The STAS domain-containing protein from Actinomycetes poses a problem of mixed chemistry. The site considered here combines exposed aromatic and aliphatic side chains with hydroxyl groups and charges, spread over helices and loops. A binder has to cover the greasy parts without leaving polar groups buried and unpaired. Every structure and outcome described here came from computational prediction, and none was measured.

The target sequence was: MHVIVGTDRTRIVLSGEVDADLGPELQEATAEAEQRGLPIEVDAHHVTFMDSSGVAFLARLSIRSEHRVRLLRVPPTVRFLLEVTRIGELLDVVDDDDTAEPFEPVDSTTP

The starting binder was a nanobody with this sequence: QVQLVESGGGLVQPGGSLRLSCAASGFTSSSIIIRAMGWFRQAPGQGLEAVAAISDDGSITYYADSVKGRFTISRDNSKNTLYLQMNSLRAEDTAVYYCAALAVDEYDYDLWFMYWGQGTLVTVSS

Co-folded model of the target and the binder:
């Protein structure tokens, strides 16, 4: 998982298995994104598995943000979870790759 | 307490069929609402793979690309039972299959839970 802070948005890049083992990292990412106060993007392209911990993260991030969180490049397994939990109603789920546009980072935080 | 109990695993030849069942109990007394159920599998030395999933009313389904057209997920709400019909089985389908349920607290819709069965072994071998 990586957090990329740009001039006009924060991007959280998720990869692999998103479960309880990522709890501390997810809390840190949420706190950093909230502190910055910028629009948040979550890139899920490389997520292979997500459980209720991942769903809770997306819900908390959306509730704590002043802007609707944009969720990018959503795998079918994650899309299923968003639909059945209705957490997708709290997010802007982006369906195409146009929205993965590059941006210029101001700070870069890596785990 | 919530329990998921799988059955139907075993040894089968390539091209054969198996039907897995998962009986769910303890939800009414636990004040939780099942929103989806599914099957996951894990082959030796591999990560967990989502195989198929279905929403509580059956309106939303998921299948892994590797099983589409061969496997069918279904549920019988009157029995709180989840099924996986596995046809045209291949050696690469050999794995421990787990039943899982995604549920939410009846009174706090921010509280989500994942429940897992014990797993049932499916071996596809000549």
């Amino acid at each position: 998982m990586h957090v990329i802070v740009g001039t006009d948005r924060t991007r959280i890049v998720l990869s692999g298995e998103v479960d309880a083992d990522l709890g501390p990292e997810l809390q840190e990412a949420t706190a950093e994104a909230e502190q910055r106060g910028l629009p948040i993007e979550v890139d899920a392209h490389h997520v292979t598995f997500m459980d209720s911990s991942g769903v809770a993260f997306l819900a908390r991030l959306s509730i704590r943000s002043e802007h609707r969180v944009r969720l990018l490049r959503v795998p079918p397994t994650v899309r299923f979870l968003l639909e059945v939990t209705r957490i997708g109603e709290l997010l802007d789920v982006v369906d195409d790759d146009d929205t993965a546009e590059p941006f210029e980072p101001v700070d870069s935080t890596t785990p | 307490q919530v329990q998921l109990v799988e059955s139907g695993g075993g040894l089968v030849q390539p091209g054969g069929s198996l039907r897995l069942s998962c009986a769910a109990s303890g939800f009414t007394s636990s004040s939780i609402i099942i929103r989806a159920m599914g099957w996951f599998r894990q082959a030796p030395g591999q990560g967990l793979e989502a195989v198929a999933a279905i929403s509580d009313d059956g309106s939303i389904t998921y299948y892994a690309d590797s099983v589409k057209g061969r496997f069918t997920i279904s549920r019988d709400n009157s029995k709180n039972t989840l099924y996986l019909q596995m046809n045209s089985l291949r050696a690469e389908d050999t794995a421990v299959y787990y039943c899982a349920a995604l549920a939410v607290d009846e009174y706090d819709y921010d509280l989500w839970f994942m429940y897992w069965g014990q797993g049932t072994l499916v071996t596809v071998s000549s």

Residues are numbered sequentially along each chain, not by an antibody scheme. In the starting model, binder Ala36, Ala53, Ile60 and Tyr62 gathered around target Phe80, while binder Arg35 hydrogen-bonded to the backbone of target Val84. The nanobody's framework residues Phe40, Leu48 and Trp116 met target Phe49. From its CDR3 loop, Trp112 touched target Thr85 and Met114 touched target Asp51. Each mutant was built on the best design so far.

## Mutant 1: Ser55→Asp and Ile60→Phe

Computed scoring placed Ser55→Asp with Ile60→Phe far below the starting design. In the binder's CDR2, Ser55 had grazed target Phe80 and Val84, while Ile60 had rested against both and against Glu83. The mutant had no reliable pose. A new carboxylate near a greasy patch or an oversized ring could have been responsible, but the pairing left the cause open.

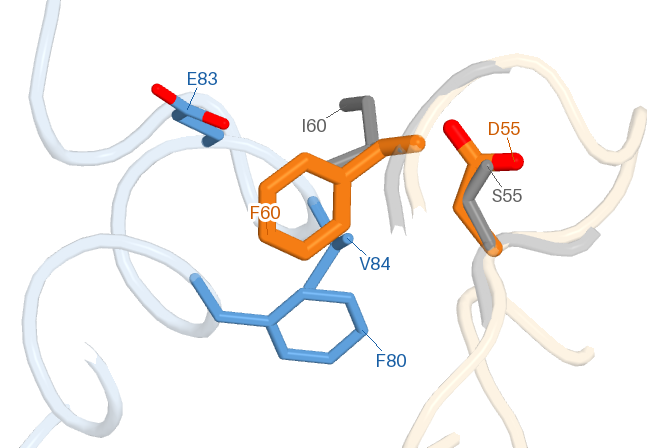
Ser55→Asp and Ile60→Phe are laid onto the earlier pose, with old side chains in gray, new ones in orange, and target Phe80, Glu83 and Val84 in blue. These views use one predicted model apiece and draw its polar contacts as dashes; only those that persist from model to model count as bonds in the text.

## Mutant 2: Trp112→Asn and Met114→Leu

Relative to the starting design, Trp112→Asn with Met114→Leu was predicted to strongly disfavor complex formation. These CDR3 positions had contacted target Thr85 and Asp51, respectively, and the mutant could not be placed with confidence. Trading an indole for a small amide removes much nonpolar surface, though the branched leucine may also have contributed.

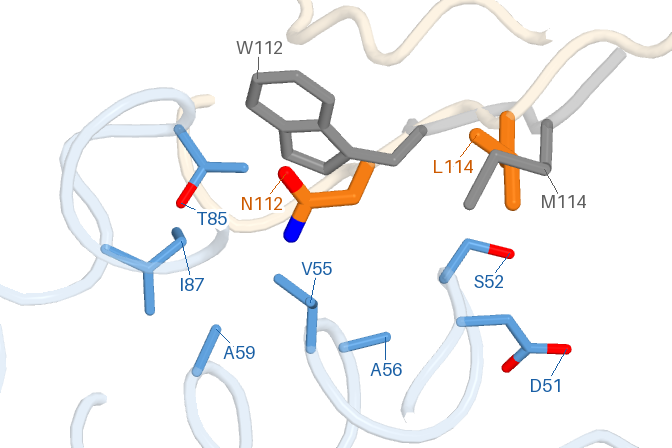
Trp112→Asn and Met114→Leu are shown with target Asp51, Ser52, Val55, Thr85 and Ile87.

## Mutant 3: Thr61→Tyr and Met114→Thr

Swapping in Thr61→Tyr and Met114→Thr was expected to give a stronger binder. Position 61 in CDR2 only brushed target Phe80, before and after. In CDR3, Thr114 kept methionine's contact with target Asp51 and added hydrogen bonds to the backbone and side chain of target Ser52, which binder Leu102 now touched too.

Threonine offers a hydroxyl that methionine lacks, which plausibly suited this polar spot, although neither substitution was tested alone. Both were carried forward.

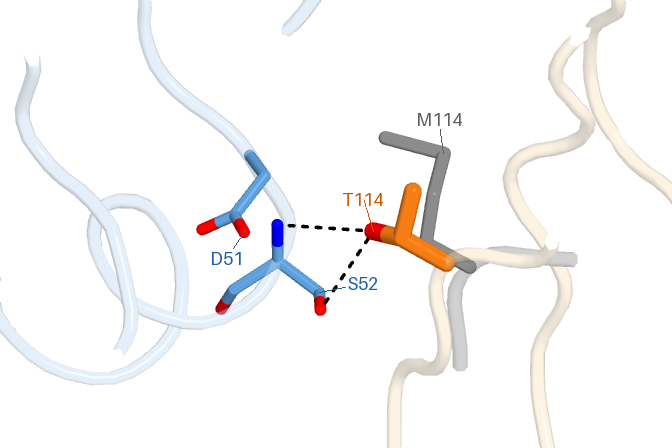
Met114→Thr is shown beside target Asp51 and Ser52.

## Mutant 4: Arg35→Phe

The calculations ranked Arg35→Phe below the best design so far. The CDR1 arginine's hydrogen bond to the backbone of target Val84 gave way to ring packing against target Thr85. Binder Ser55 also gained contact with target Val84, and binder Trp112 with target Ala56 and Ile87. The extra packing apparently did not repay the lost bond.

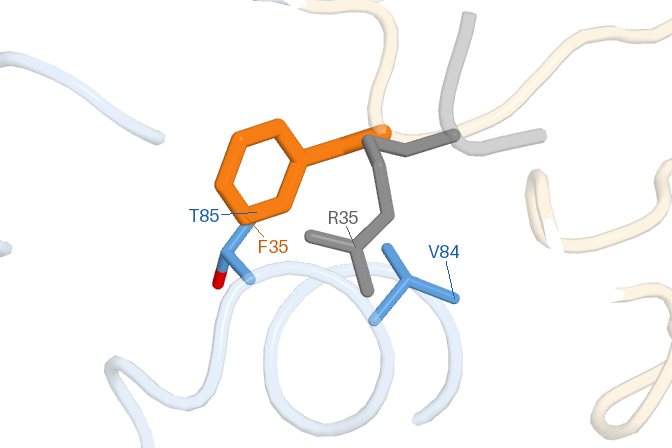
Arg35→Phe is shown beside target Val84 and Thr85.

## Mutant 5: Ser55→Leu

Compared with the best design so far, Ser55→Leu seemed to heavily disfavor the modelled complex. Serine had only skimmed target Phe80 and Val84, and leucine yielded no trustworthy pose. A light contact beside hydrophobic residues can look like space waiting to be filled, but this CDR2 position may have had little room.

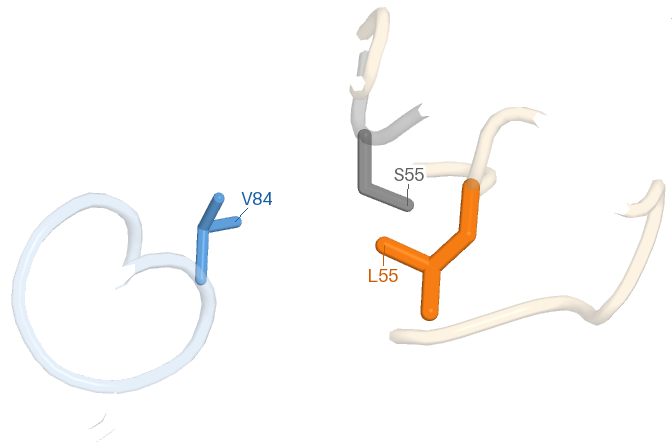
Ser55→Leu is shown with target Val84.

## Mutant 6: Ala36→Ile

Introducing Ala36→Ile was predicted to weaken binding. The CDR1 alanine had sat against target Phe80 and Val84. Isoleucine kept both and reached target Leu81, while binder Trp112 picked up target Ala56. These contacts did not explain the decline, though strain from fitting a branched side chain was one possibility.

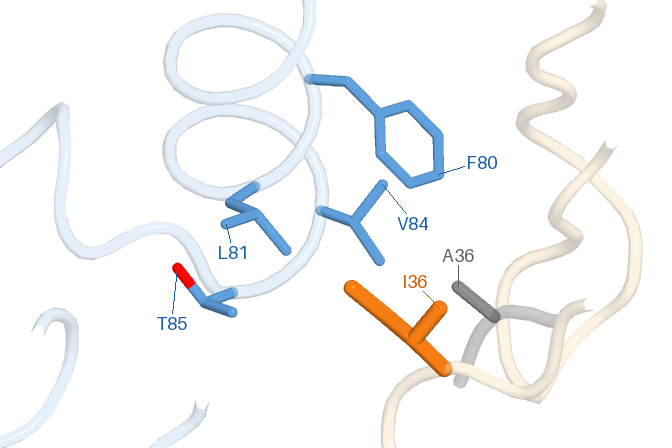
Ala36→Ile is shown among target Phe80, Leu81, Val84 and Thr85.

## Mutant 7: Trp112→Phe

Modelling against the target put Trp112→Phe behind the best design so far. In that design, the CDR3 tryptophan lay against target Val55 and Thr85. Phenylalanine touched these as well as Ser52 and Ile87, so the number of neighbors was a poor guide. The larger indole may have filled this surface better or supported the loop's shape.

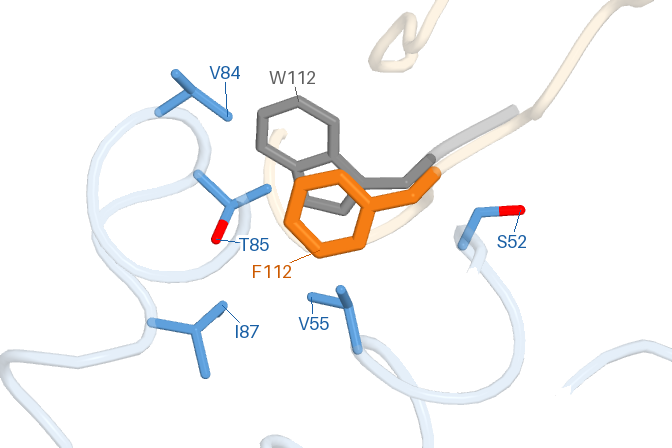
Trp112→Phe is shown with target Ser52, Val55, Val84, Thr85 and Ile87.

## Mutant 8: Tyr61→Phe and Tyr62→Gln

Relative to the best design so far, Tyr61→Phe with Tyr62→Gln was computed to disfavor association. Binder position 61 remained in glancing contact with target Phe80. Its CDR2 neighbor Tyr62 had covered target Pro76, Thr77 and Phe80, and glutamine let go of Thr77, although binder Trp112 gained target Ile87. Losing a flat ring against the helix was a plausible cost, but it could not be separated from losing the hydroxyl at 61.

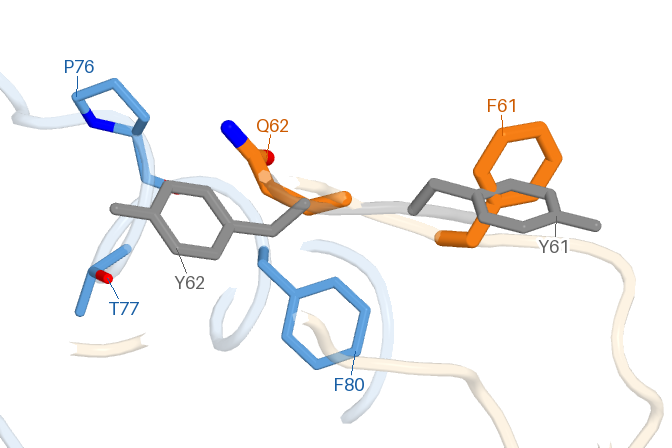
Tyr61→Phe and Tyr62→Gln are shown with target Pro76, Thr77 and Phe80.

## Mutant 9: Arg35→Tyr

Swapping in Arg35→Tyr left the nanobody a weaker predicted binder. Like phenylalanine, tyrosine leaned on target Thr85 and gave up the hydrogen bond to the target's Val84 backbone, while binder Ser55 gained contact with Val84. Its hydroxyl did not stand in for arginine, which strengthened the inference that this bond mattered.

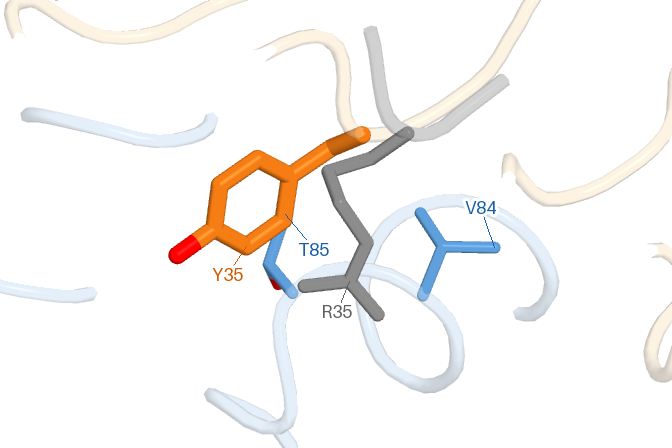
Arg35→Tyr is shown beside target Val84 and Thr85.

## Mutant 10: Ala53→Val

Computed scoring placed Ala53→Val far below the best design so far. The CDR2 alanine had pressed its methyl group against target Phe80, and with valine no dependable complex emerged. So large an effect from two added carbons suggested a close fit around the target's ring.

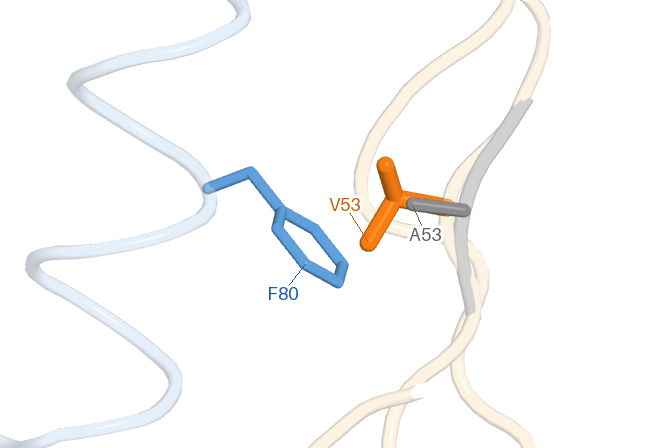
Ala53→Val is laid onto the earlier pose beside target Phe80.

## Mutant 11: Asp110→Glu

Against the best design so far, Asp110→Glu was predicted to favor complex formation. The CDR3 aspartate had made no lasting contact with the target. Glutamate lay along target Arg60 and Ile63 and formed a salt bridge with target Arg64, while binder Trp112 gained target Ala56 and Ile87.

Both acids carry the same charge, so the likely difference was reach, with one more methylene bringing the carboxylate to its partner. The substitution was carried forward.

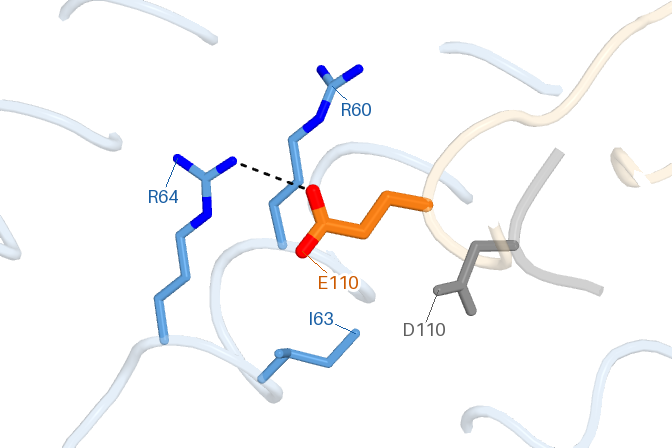
Asp110→Glu is shown with target Arg60, Ile63 and Arg64.

## Mutant 12: Ile32→Thr

With Ile32→Thr, the nanobody was expected to bind about equally well. Neither side chain at this CDR1 position engaged the target consistently, which probably explained why the change in polarity mattered little. Ile32 was retained.

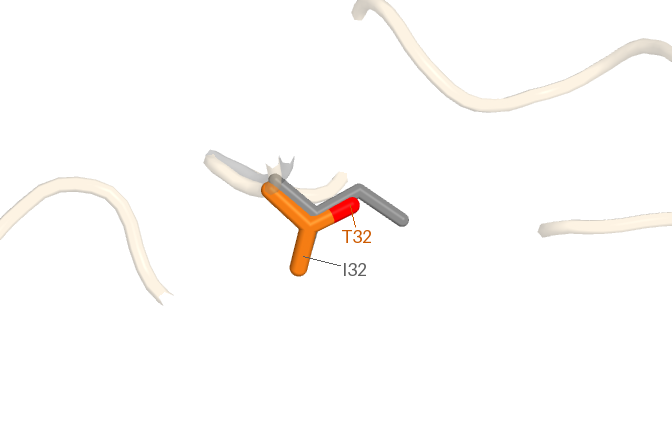
Ile32→Thr is shown with no target residue near enough to draw.

## Mutant 13: Leu102→Phe and Thr114→Arg

The calculations put Leu102→Phe with Thr114→Arg far behind the best design so far. In CDR3, Leu102 had touched target Ser52, while Thr114 had met target Asp51 and hydrogen-bonded with Ser52. The mutant found no convincing pose. Arginine might seem a natural partner for the target's aspartate, but both substitutions added bulk, and either could have disrupted these short-range bonds.

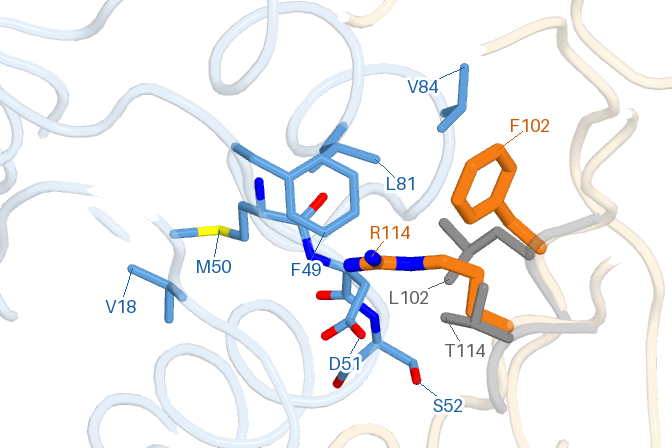
Leu102→Phe and Thr114→Arg are laid onto the earlier pose, with target residues including Phe49, Asp51, Ser52 and Val84.

## Mutant 14: Tyr62→Trp

Relative to the best design so far, Tyr62→Trp seemed to leave modelled complex formation about unchanged. Tyrosine had spanned target Pro76, Thr77 and Phe80, whereas tryptophan held only Phe80, and binder Leu48 lost contact with target Phe49. An aromatic ring against Phe80 may have been this position's main contribution. Tyr62 stayed in place.

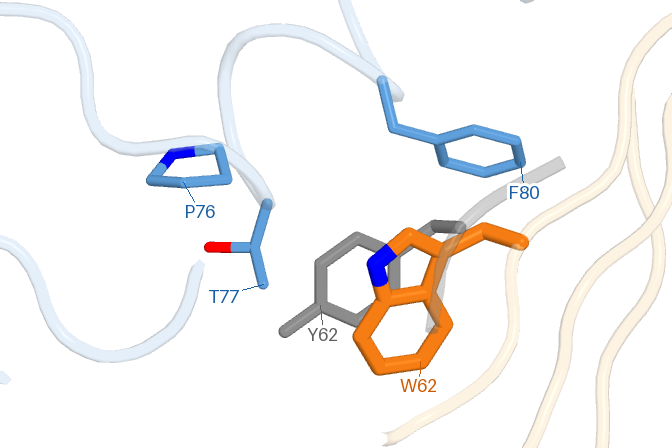
Tyr62→Trp is shown with target Pro76, Thr77 and Phe80.

## Mutant 15: Trp112→His

Swapping in Trp112→His was predicted to give a much weaker binder. Tryptophan by now covered target Ser52, Val55, Ala56, Thr85 and Ile87, and histidine lost Val55 and Ala56. Binder Glu110 lost both its contact with target Arg60 and its salt bridge with Arg64. Binder Ile60 also left target Val84, although binder Leu102 gained target Thr85. The smaller, more polar ring probably suited this patch poorly and may have let CDR3 shift.

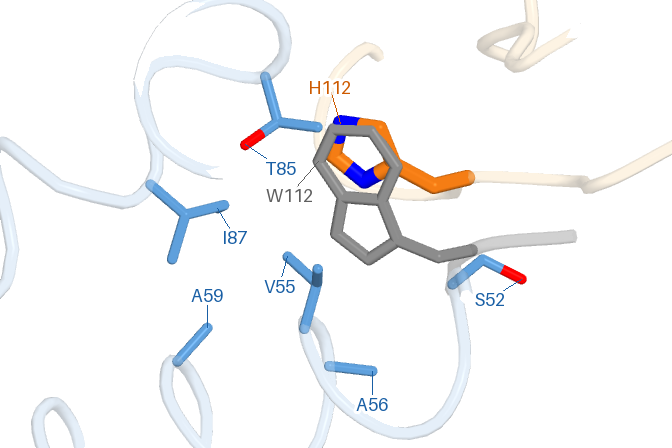
Trp112→His is shown with target Ser52, Val55, Ala56, Ala59, Thr85 and Ile87.

## Mutant 16: Ser55→Val

Modelling ranked Ser55→Val far below the best design so far. Serine now sat directly against target Val84, and the valine mutant could not be positioned reliably. Valine is smaller than leucine yet also fared very poorly, suggesting that this position needed serine's small size, its hydroxyl, or both.

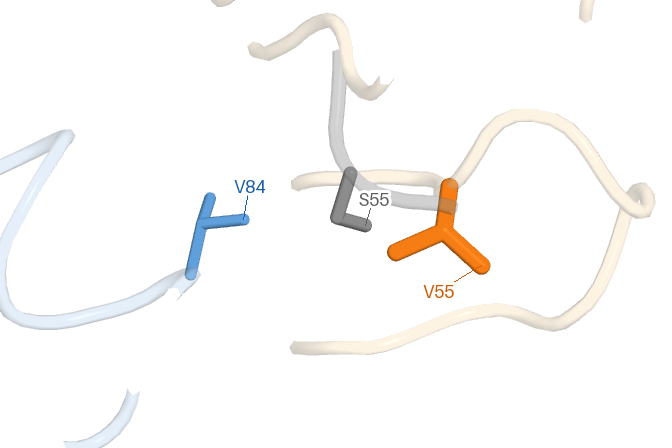
Ser55→Val is shown beside target Val84.

## Mutant 17: Ile60→Lys

Compared with the best design so far, Ile60→Lys had little predicted effect on association. Isoleucine had rested on target Phe80, Glu83 and Val84, while lysine merely brushed them and formed no salt bridge with Glu83. Close packing at this CDR2 position therefore appeared dispensable. The lysine was not carried forward.

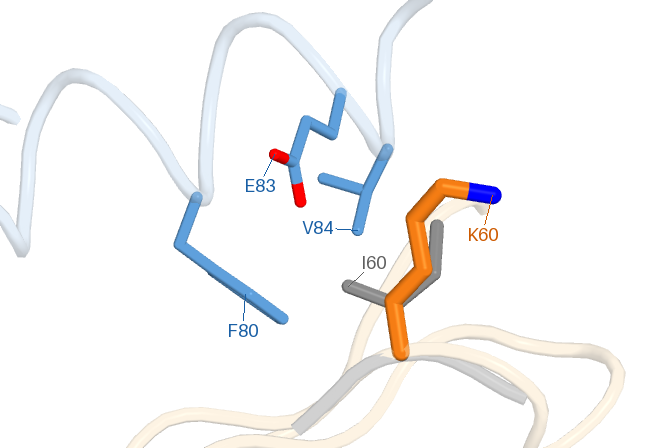
Ile60→Lys is shown with target Phe80, Glu83 and Val84.

## Mutant 18: Ile34→Leu

Introducing Ile34→Leu was expected to strengthen binding. Neither residue made persistent contact with the target, so the contacts offered no explanation. Moving the side chain's branch point might have changed how CDR1 presented the neighboring Arg35 and Ala36, but that remained conjecture. The substitution was carried forward.

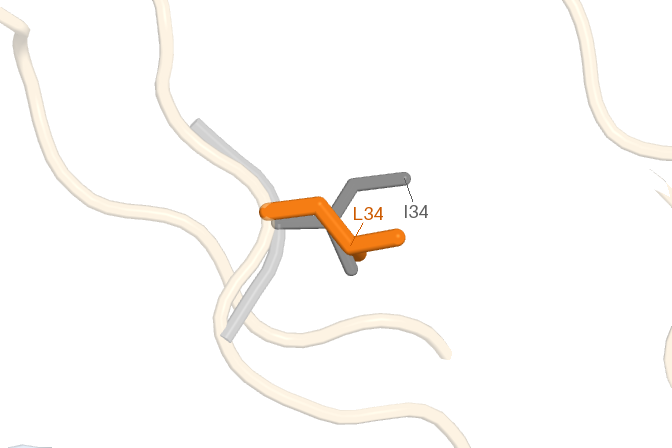
Ile34→Leu is shown with no target residue close enough to appear.

## Mutant 19: Ser55→Thr and Tyr62→Arg

Computed scoring placed Ser55→Thr with Tyr62→Arg far below the best design so far. Binder Ser55 had touched target Val84, and binder Tyr62 had covered target Pro76, Thr77 and Phe80. The mutant gave no credible pose. Threonine kept a hydroxyl but branched like valine, while arginine replaced an aromatic ring with a flexible, charged chain, so either could have been responsible.

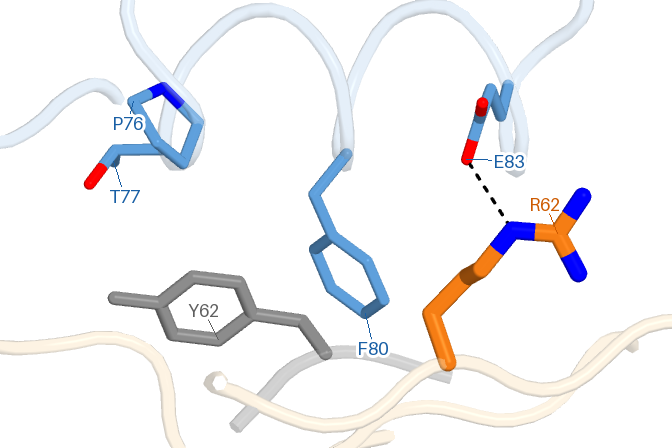
Tyr62→Arg is shown with target Pro76, Thr77, Phe80 and Glu83.

## What this target wants from a binder

The best design overall carried Ile34→Leu, Thr61→Tyr, Asp110→Glu and Met114→Thr. It ranked far above the start in the predictions, and its interface was modelled with moderate confidence.

Its sequence was: QVQLVESGGGLVQPGGSLRLSCAASGFTSSSIILRAMGWFRQAPGQGLEAVAAISDDGSIYYYADSVKGRFTISRDNSKNTLYLQMNSLRAEDTAVYYCAALAVDEYDYELWFTYWGQGTLVTVSS

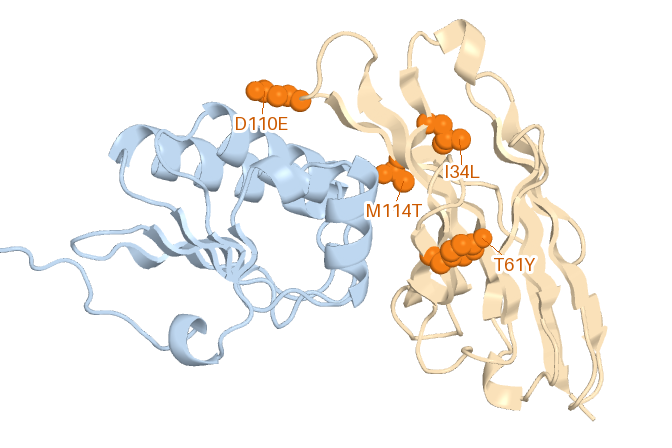
The whole final complex is shown with the target in pale blue, the binder in pale orange, and side chains that differ from the start as orange spheres.

In the binder's CDR3, the predictions favored a glutamate at 110, long enough to reach target Arg64, and a tryptophan at 112, spread across target Val55, Ala56, Thr85 and Ile87. They also favored designs with a small hydrogen-bonding threonine at 114, which met target Ser52 alongside binder Leu102.

Around target Phe80 and Val84, the predictions favored small binder residues (Ala36, Ala53 and Ser55), an aromatic ring at 62, and Arg35 bonded to the target backbone. Leucine was preferred at binder position 34 despite lacking steady contact, while 32 and 60 each tolerated a polar replacement. The framework's Phe40, Leu48 and Trp116 covered target Phe49 but were never varied.

The changes to avoid, by these predictions, were added bulk at binder positions 36, 53 and 55, aromatic replacements for Arg35, smaller side chains at 112, and enlarging 102 and 114 together. Extra hydrophobic contact alone did not reliably improve predicted binding, whereas both gains that the contacts could explain came with a polar group reaching a partner on the target.